Student: What is the starting design, and how does it sit on its target?

The target, a protease inhibitor from rosids: MTRNQLGPSQLADPSQLAETLIETKSEGKRSLKVTNCKGKSSWPELIGVKGTVAEATIERENPLVDAIIVLEGTPVTRDFLCDRVRVWVNTDGIVTQIPHIG

The binder, a nanobody numbered sequentially along its chain: QVQLQESGGGLVQAGGSLRLSCAASGRTDSLTAMGWFRQAPGKEREFVAAVLLILDYTYYADSVKGRFTISRDNAKNTVFLQMNSLKPEDTAVYYCAGLDLHGSPRKAEKYNYWGKGTQVTVSS

Here is the predicted structure of the unmutated complex.
Amino acid sequence: MTRNQLGPSQLADPSQLAETLIETKSEGKRSLKVTNCKGKSSWPELIGVKGTVAEATIERENPLVDAIIVLEGTPVTRDFLCDRVRVWVNTDGIVTQIPHIG
Amino acid sequence: QVQLQESGGGLVQAGGSLRLSCAASGRTDSLTAMGWFRQAPGKEREFVAAVLLILDYTYYADSVKGRFTISRDNAKNTVFLQMNSLKPEDTAVYYCAGLDLHGSPRKAEKYNYWGKGTQVTVSS
């Protein structure tokens, strides 16, 4: 089974909602934006947890987001969404990156 | 470009069992998940169960945990829903769905392909 990827559909411009990471503004007029995404936005404690458990935890702790399990190496879109948390897992289904809104 | 065909629905007494099948054809190598949703008259379509096709992760709605089991055959073109300990509130049209993008397998609006549905009726 293969996952088909969406090509990068994202344009890095100010019309996108900003992320919460303010100090990352590196290009004058756009790029990494601060956003007022509501609720908890990062789950560093979920590294090493099974992906399905992490997904349930994320959606319980922030009911406004959709947690999406993604296998490492899968191409993904480069957009930013306040209602999405990608949960990156290895082939054993274990979380390998800090899940965060984006 | 993916076609889904459900089968196995029918009438069963409460406490009984049914096994639904969903055969996928066409460009099935693009699918990342397959799932089952159901819709009773006058209600919104609700999530029942799903499987991620690369990792065999399974997801279940709380209302069916412990009673329903989703599985797939080794060819990866057919997904099954074994439904045990059926209750009248399980009565619905059951839809198979296929997801070819990185969306939550529990969210109906993320699925790209849908079967026509199969009726399951549980008599009390």
């Amino acid at each position: 089974m293969t996952r088909n990827q969406l090509g990068p559909s994202q344009l890095a411009d100010p019309s996108q909602l900003a992320e919460t990471l303010i100090e990352t503004k590196s290009e004058g007029k756009r790029s990494l934006k601060v956003t007022n995404c509501k609720g908890k936005s990062s789950w560093p404690e979920l590294i090493g947890v099974k992906g399905t458990v992490a997904e349930a935890t994320i959606e319980r702790e922030n009911p406004l987001v959709d947690a999406i399990i993604v296998l490492e190496g899968t191409p993904v879109t480069r957009d930013f969404l306040c209602d999405r948390v990608r949960v990156w897992v290895n082939t054993d289904g274990i979380v390998t990156q800090i899940p965060h809104i984006g | 470009q993916v076609q889904l065909q459900e089968s196995g629905g029918g009438l069963v007494q409460a406490g009984g069992s049914l096994r639904l099948s969903c055969a996928a054809s066409g460009r099935t190598d693009s699918l990342t998940a397959m799932g089952w949703f159901r819709q009773a008259p006058g209600k919104e379509r609700e999530f029942v169960a799903a499987v991620l096709l690369i990792l065999d992760y399974t997801y279940y709605a709380d209302s069916v945990k412990g009673r329903f089991t989703i599985s797939r055959d080794n060819a990866k073109n057919t997904v099954f829903l074994q439904m045990n300990s059926l209750k009248p509130e399980d009565t619905a049209v059951y839809y198979c769905a296929g997801l070819d993008l990185h969306g939550s397998p529990r969210k109906a609006e993320k699925y790209n392909y849908w079967g026509k549905g199969t009726q399951v009726t549980v008599s009390s």

Tutor: All structures and binding effects here are computed, not measured. In the binder's CDR2, Leu52 rests against target Ile69, Ile54 against Leu71, and Tyr57 against Thr52 and Ile69, while Tyr59 hydrogen-bonds to Glu55. In CDR3, His102 lies against target Val70 and Thr74, Arg106 forms salt bridges with Glu55 and Glu59, and Lys107 with Asp66. This design is our first template, replaced whenever a better one appears.

Student: What is your best estimate of how Leu55Val in CDR2 affects binding?

Tutor: It weakens it, by this estimate. Leu55 grazes target Ile69, Val89 and Thr91. Valine has no reliable pose and may be too short to reach them.

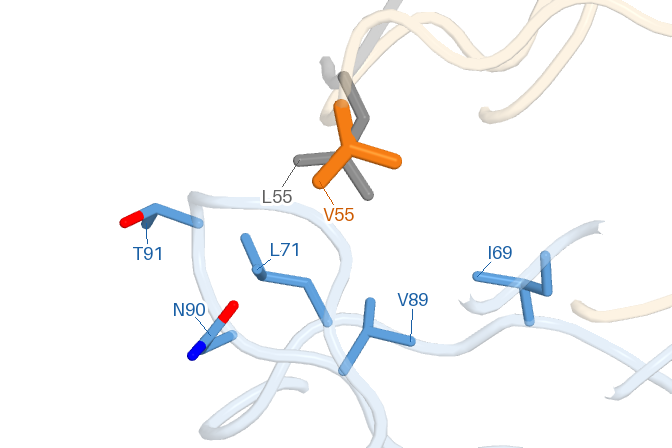
Leu55Val near target Ile69, Val89 and Thr91, with the old side chain gray, the new one orange and target residues blue. In every panel, a dashed line is a polar contact in that particular model; the text goes by what most predictions agree on, which may be fewer bonds.

Student: How does Leu31Ala/Leu55Lys change affinity?

Tutor: It probably lowers it, leaving the pose uncertain. Leu31 in CDR1 has no steady contact, so I suspect lysine's charge beside a largely nonpolar patch, though neither substitution is isolated.

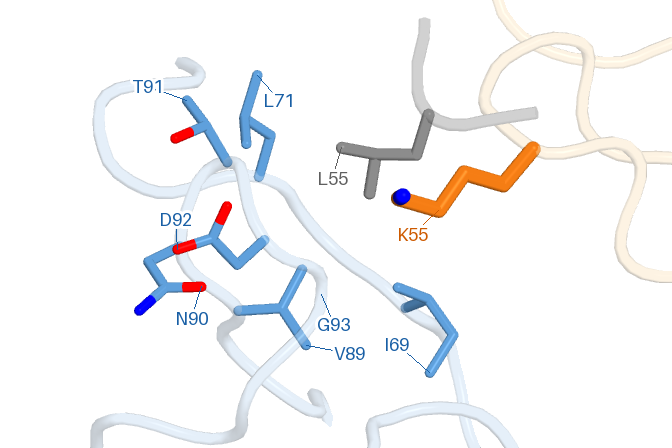
Leu55Lys near target Ile69, Val89 and Thr91.

Student: Is Leu52Phe/Tyr59Phe an improvement over the template?

Tutor: No, a predicted step backward, without a dependable pose. Phe59 lacks the hydroxyl that bonds to target Glu55, and Phe52 may crowd Ile69. Either could be responsible.

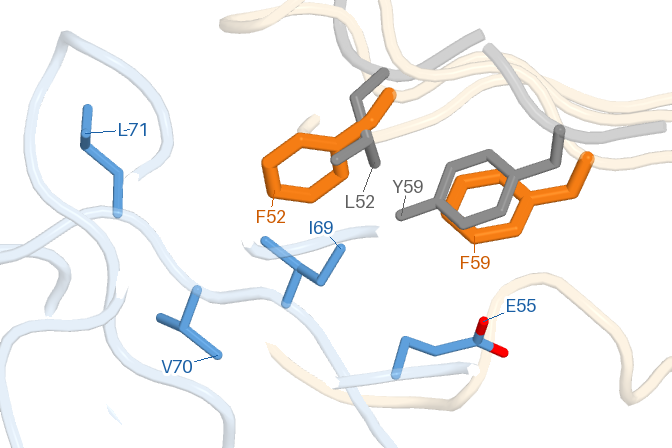
Leu52Phe/Tyr59Phe near target Glu55 and Ile69.

Student: Does Asp100Ser in CDR3 weaken or strengthen binding?

Tutor: Neither; predicted binding is about steady, though the pose is doubtful. Asp100 has no stable target contact to lose. We keep the template.

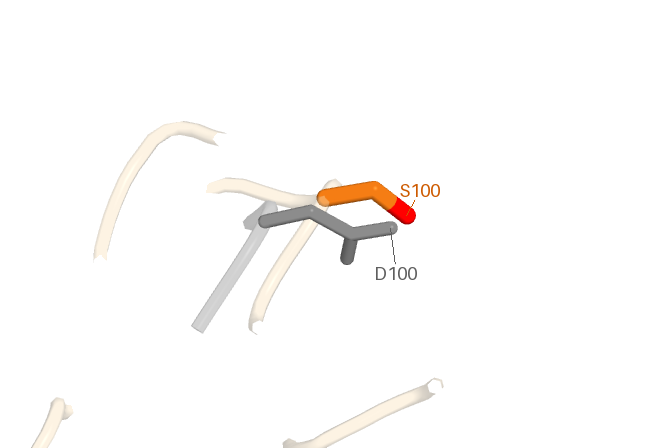
Asp100Ser, with no target residue close enough to draw.

Student: True or false: Tyr57Ile would boost affinity.

Tutor: True, predicted affinity rises, and this becomes the template. The pose shifts, and isoleucine keeps the contact with target Ile69 but not Thr52. A compact, branched side chain may fit that hydrophobic strand residue better than a ring.

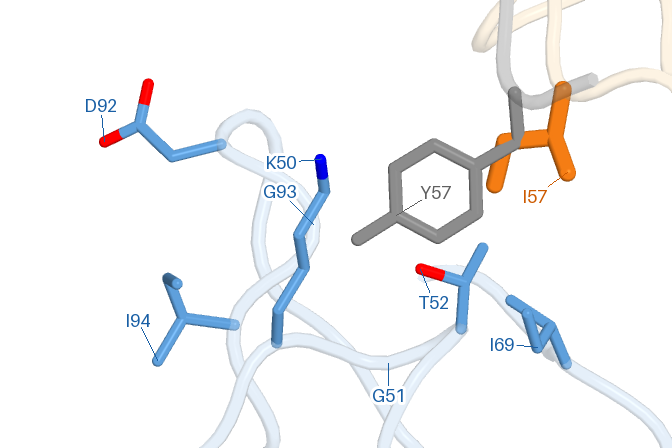
Tyr57Ile near target Thr52 and Ile69.

Student: What is your estimate for Leu55Trp/Gly103Asn?

Tutor: Much weaker binding, by this estimate, with no trustworthy pose. Tryptophan may overfill leucine's place by target Val89 and Thr91, while asparagine adds a polar group where CDR3's Gly103 skims Ile68. Their effects are inseparable here.

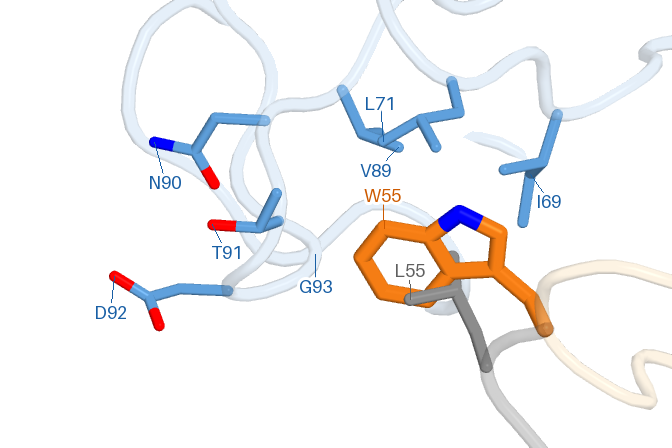
Leu55Trp near target Ile69, Val89 and Thr91.

Student: How does Ile54Pro/Arg106Leu change affinity?

Tutor: It probably lowers it sharply, and the pose is unresolved. Leucine cannot make arginine's salt bridges to Glu55 and Glu59 on the target helix. Proline replaces a light contact with Leu71 and might also distort CDR2.

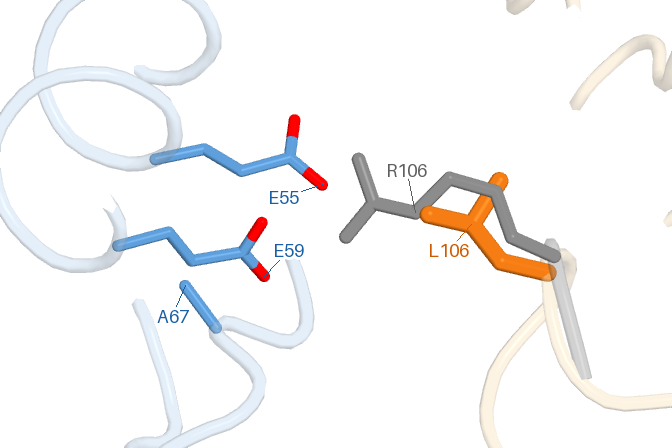
Arg106Leu laid onto the earlier design's pose, near target Glu55, Glu59 and Ala67.

Student: Does Ser104Asn in CDR3 improve on the template?

Tutor: Yes, a predicted improvement, and we carry it forward. Serine only brushes target Ile68, whereas the longer asparagine lies against Asp66 and hydrogen-bonds to it. That seems to outweigh Arg106 losing its salt bridge to Glu55.

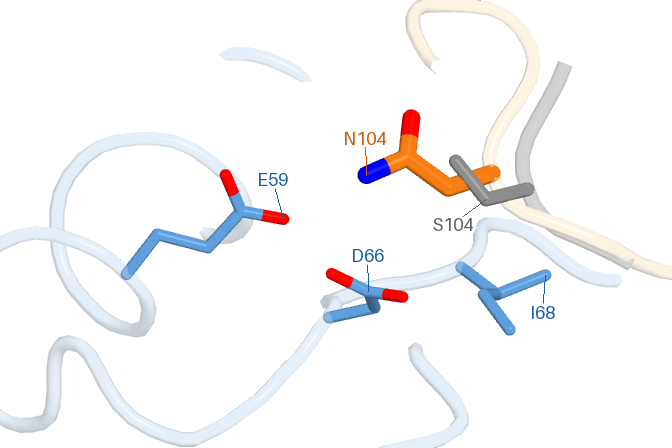
Ser104Asn near target Asp66 and Ile68.

Student: Does Arg106Gln weaken or strengthen binding?

Tutor: It greatly weakens modelled binding, with no clear pose. In this template, Arg106 pairs with target Glu59 and hydrogen-bonds to the Ala67 backbone. Glutamine is shorter and neutral, suggesting that reach and positive charge matter here.

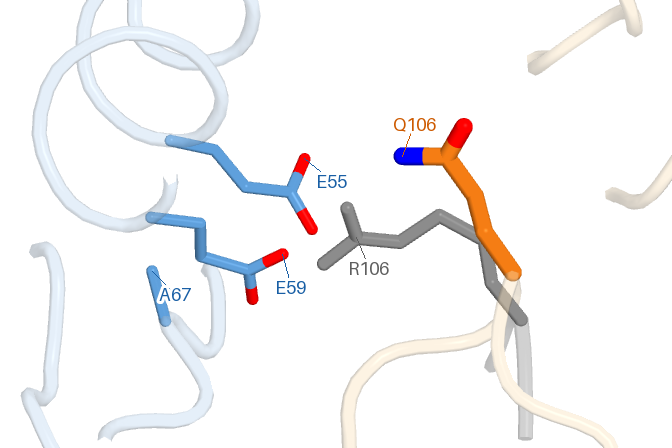
Arg106Gln near target Glu55, Glu59 and Ala67.

Student: True or false: Gly103Phe would boost affinity.

Tutor: False; predicted affinity stays about level, so glycine remains. The ring only grazes target Ile68 and Leu81. Arg106 regains Glu55 but loses its bond to Ala67, perhaps an even trade.

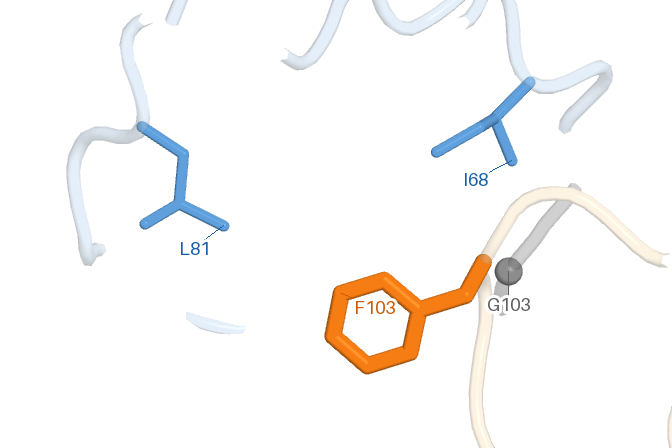
Gly103Phe near target Ile68 and Leu81.

Student: How would you estimate binding with Ile57Gly?

Tutor: Far weaker, by this estimate, and the pose is unreliable. Glycine has no side chain to cover target Ile69 and may also loosen CDR2.

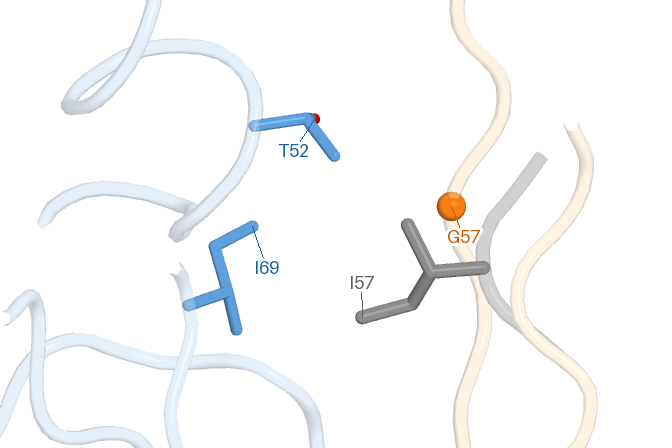
Ile57Gly near target Thr52 and Ile69.

Student: What does Ile57Leu/Asn104Asp do to affinity?

Tutor: It probably lowers it greatly, leaving no convincing pose. Aspartate puts a negative charge where asparagine bonds to target Asp66, so repulsion is plausible. Leucine's different branching against Ile69 could also contribute.

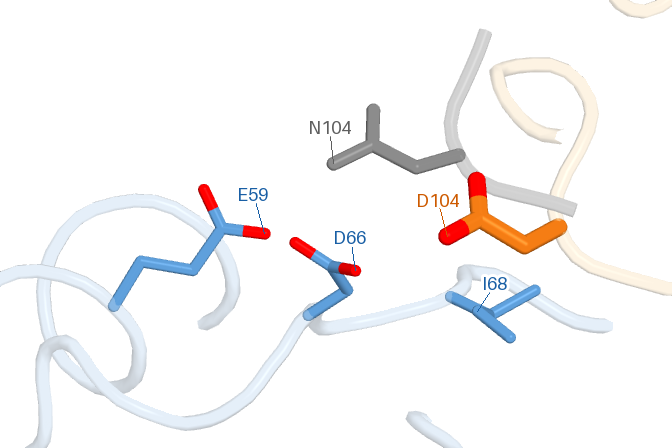
Asn104Asp near target Glu59, Asp66 and Ile68.

Student: Is Gly103Leu an improvement?

Tutor: Yes, by prediction, and it joins the template. Like glycine, leucine makes only faint contact with target Ile68, so the contacts do not explain the gain.

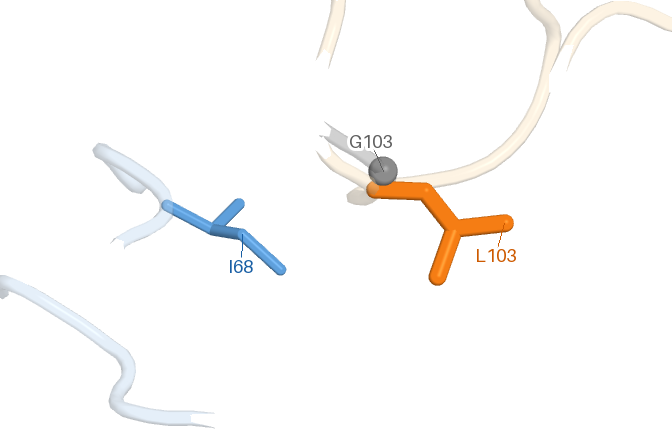
Gly103Leu near target Ile68.

Student: Does Leu55Tyr strengthen binding or weaken it?

Tutor: It weakens it substantially in the prediction, with no settled pose. Leu55 now nestles against target Thr91, where a ring may be too bulky. Every replacement so far is consistent with a site suited to leucine's size and nonpolar character.

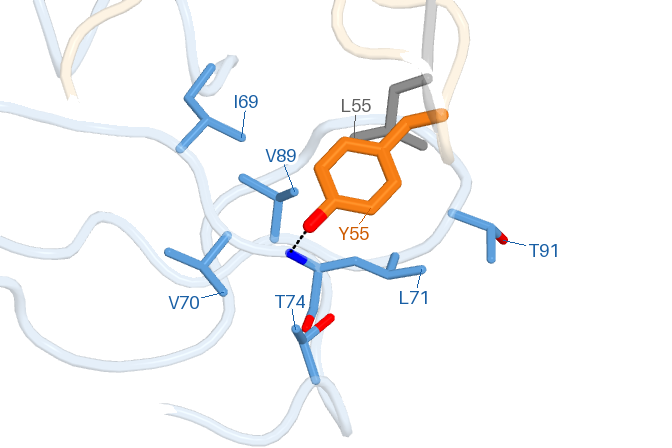
Leu55Tyr near target Leu71, Val89 and Thr91.

Student: True or false: Tyr59Asn/His102Asp would raise affinity.

Tutor: False; predicted affinity falls steeply, and the pose is uncertain. Asparagine may not reach target Glu55 as tyrosine does, and aspartate brings a charge to histidine's place against Val70 and Thr74. Either could hurt.

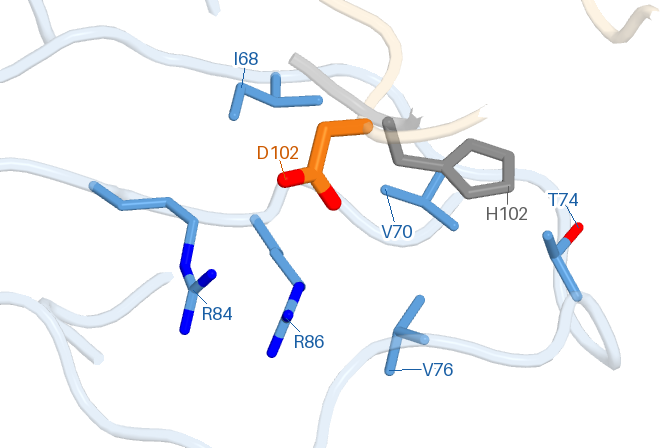
His102Asp near target Val70 and Thr74.

Student: What is your best estimate for Asp56Gly/His102Pro?

Tutor: Stronger binding, by this estimate, so both enter the template. Proline keeps histidine's contacts with target Val70 and Thr74, and neither residue at 56 touches the target steadily. Ile57 gains Thr52, Asn104 shifts its packing from Asp66 to Ile68, and Lys107 packs less against Asp66. Proline may stiffen CDR3, or glycine may relax CDR2.

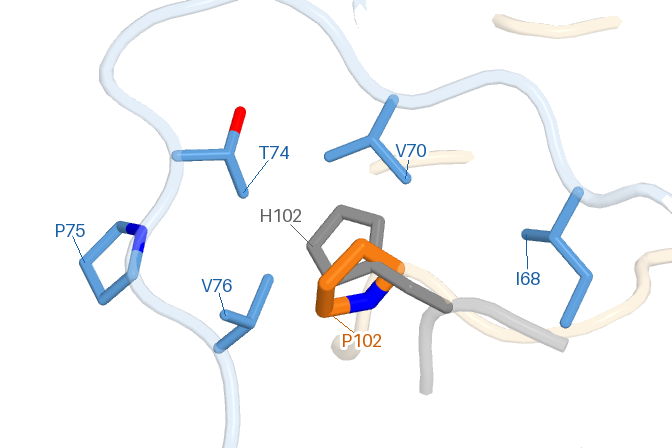
His102Pro near target Val70 and Thr74.

Student: How does Pro102Phe change affinity?

Tutor: It probably lowers it a great deal. Phenylalanine still meets target Val70 and Thr74, and Asn104 and Lys107 settle back against Asp66. But Ile54 loses Leu71, Asn104 loses Ile68, and Arg106 loses its Ala67 bond. The larger ring may displace its neighbors.

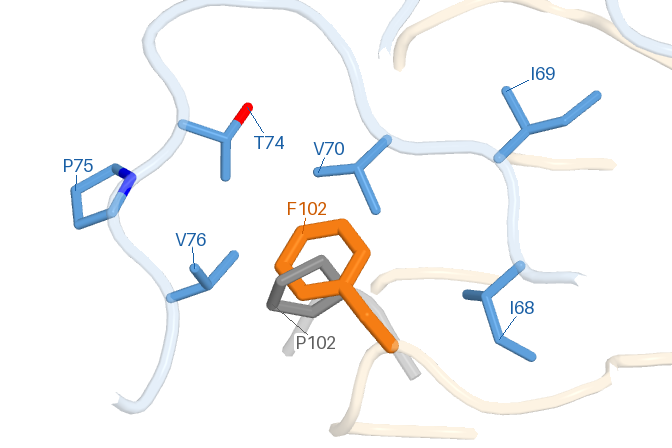
Pro102Phe near target Val70, Thr74 and Val76.

Student: Is Asp29Phe/Asn112Asp better than the template?

Tutor: No, it is predicted to be on par, so we adopt neither. These CDR1 and CDR3 positions have no steady target contact before or after.

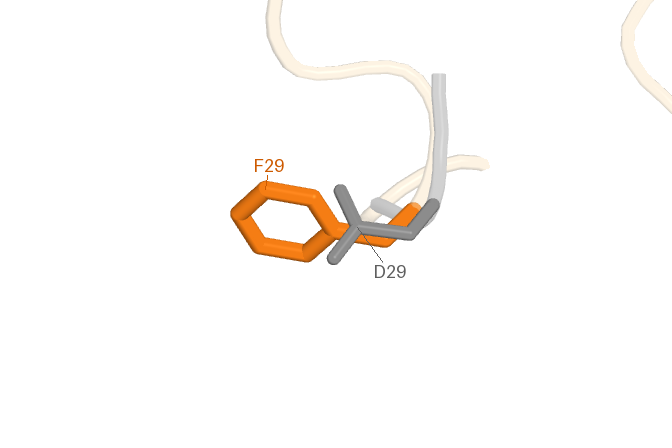
Asp29Phe, with no target residue close enough to draw.

Student: Does Leu103Tyr/Asn104Lys weaken or strengthen binding?

Tutor: It strengthens predicted binding, and both are kept. Lys104 trades asparagine's Asp66 hydrogen bond and Ile68 contact for salt bridges with target Glu55 and Glu59, packing against Asp66, and a bond to the Ala67 backbone. Arg106 gives up Glu59 and Ala67, so lysine appears to take over its role. Tyr103 just brushes Ile68 and Thr77, and Pro102 gains Val76. The contacts point toward lysine, but it is never tested alone.

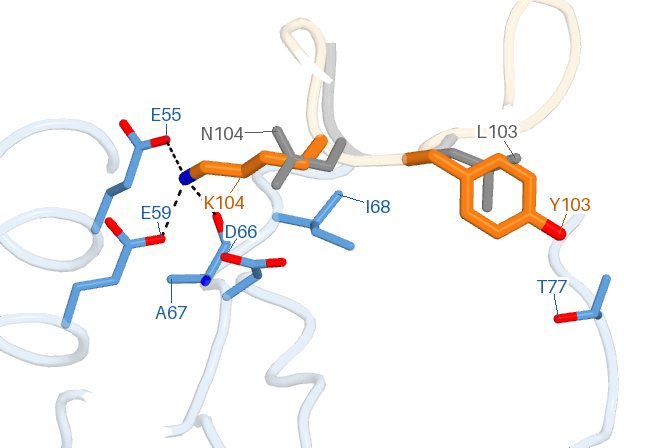
Leu103Tyr/Asn104Lys near target Glu55, Glu59, Asp66, Ala67 and Ile68.

Student: Which design is best overall?

Tutor: That one, carrying Asp56Gly/Tyr57Ile/His102Pro/Gly103Tyr/Ser104Lys. It is predicted to bind far better than the start, with a confidently modelled interface.

Its sequence: QVQLQESGGGLVQAGGSLRLSCAASGRTDSLTAMGWFRQAPGKEREFVAAVLLILGITYYADSVKGRFTISRDNAKNTVFLQMNSLKPEDTAVYYCAGLDLPYKPRKAEKYNYWGKGTQVTVSS

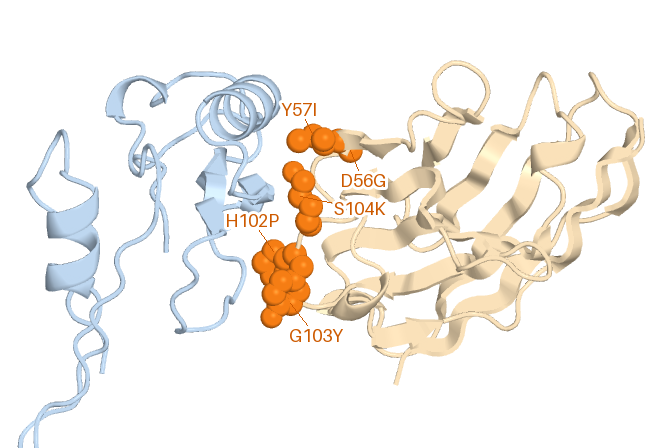
The final complex, with the target pale blue, the binder pale orange and side chains that differ from the start as orange spheres.

Student: So what does this target want from a binder?

Tutor: The predictions favor aliphatic CDR2 side chains over the target's hydrophobic strands: Leu52 and Ile57 on Ile69, Ile54 on Leu71, and Leu55 among Leu71, Val89 and Thr91. In CDR3, they favor compact Pro102 against target Val70, Thr74 and Val76.

For the target's acidic patch, they favor long positive side chains, with Lys104 reaching Glu55 and Glu59 and Lys107 pairing with Asp66, plus Tyr59's hydrogen bond to Glu55. They argue against shrinking or enlarging Leu55, stripping the side chain from 57, putting phenylalanine at 102, or neutralizing Arg106 while it holds that patch. Aspartate at 102 or 104 also looks unfavorable, though each appears only alongside another substitution.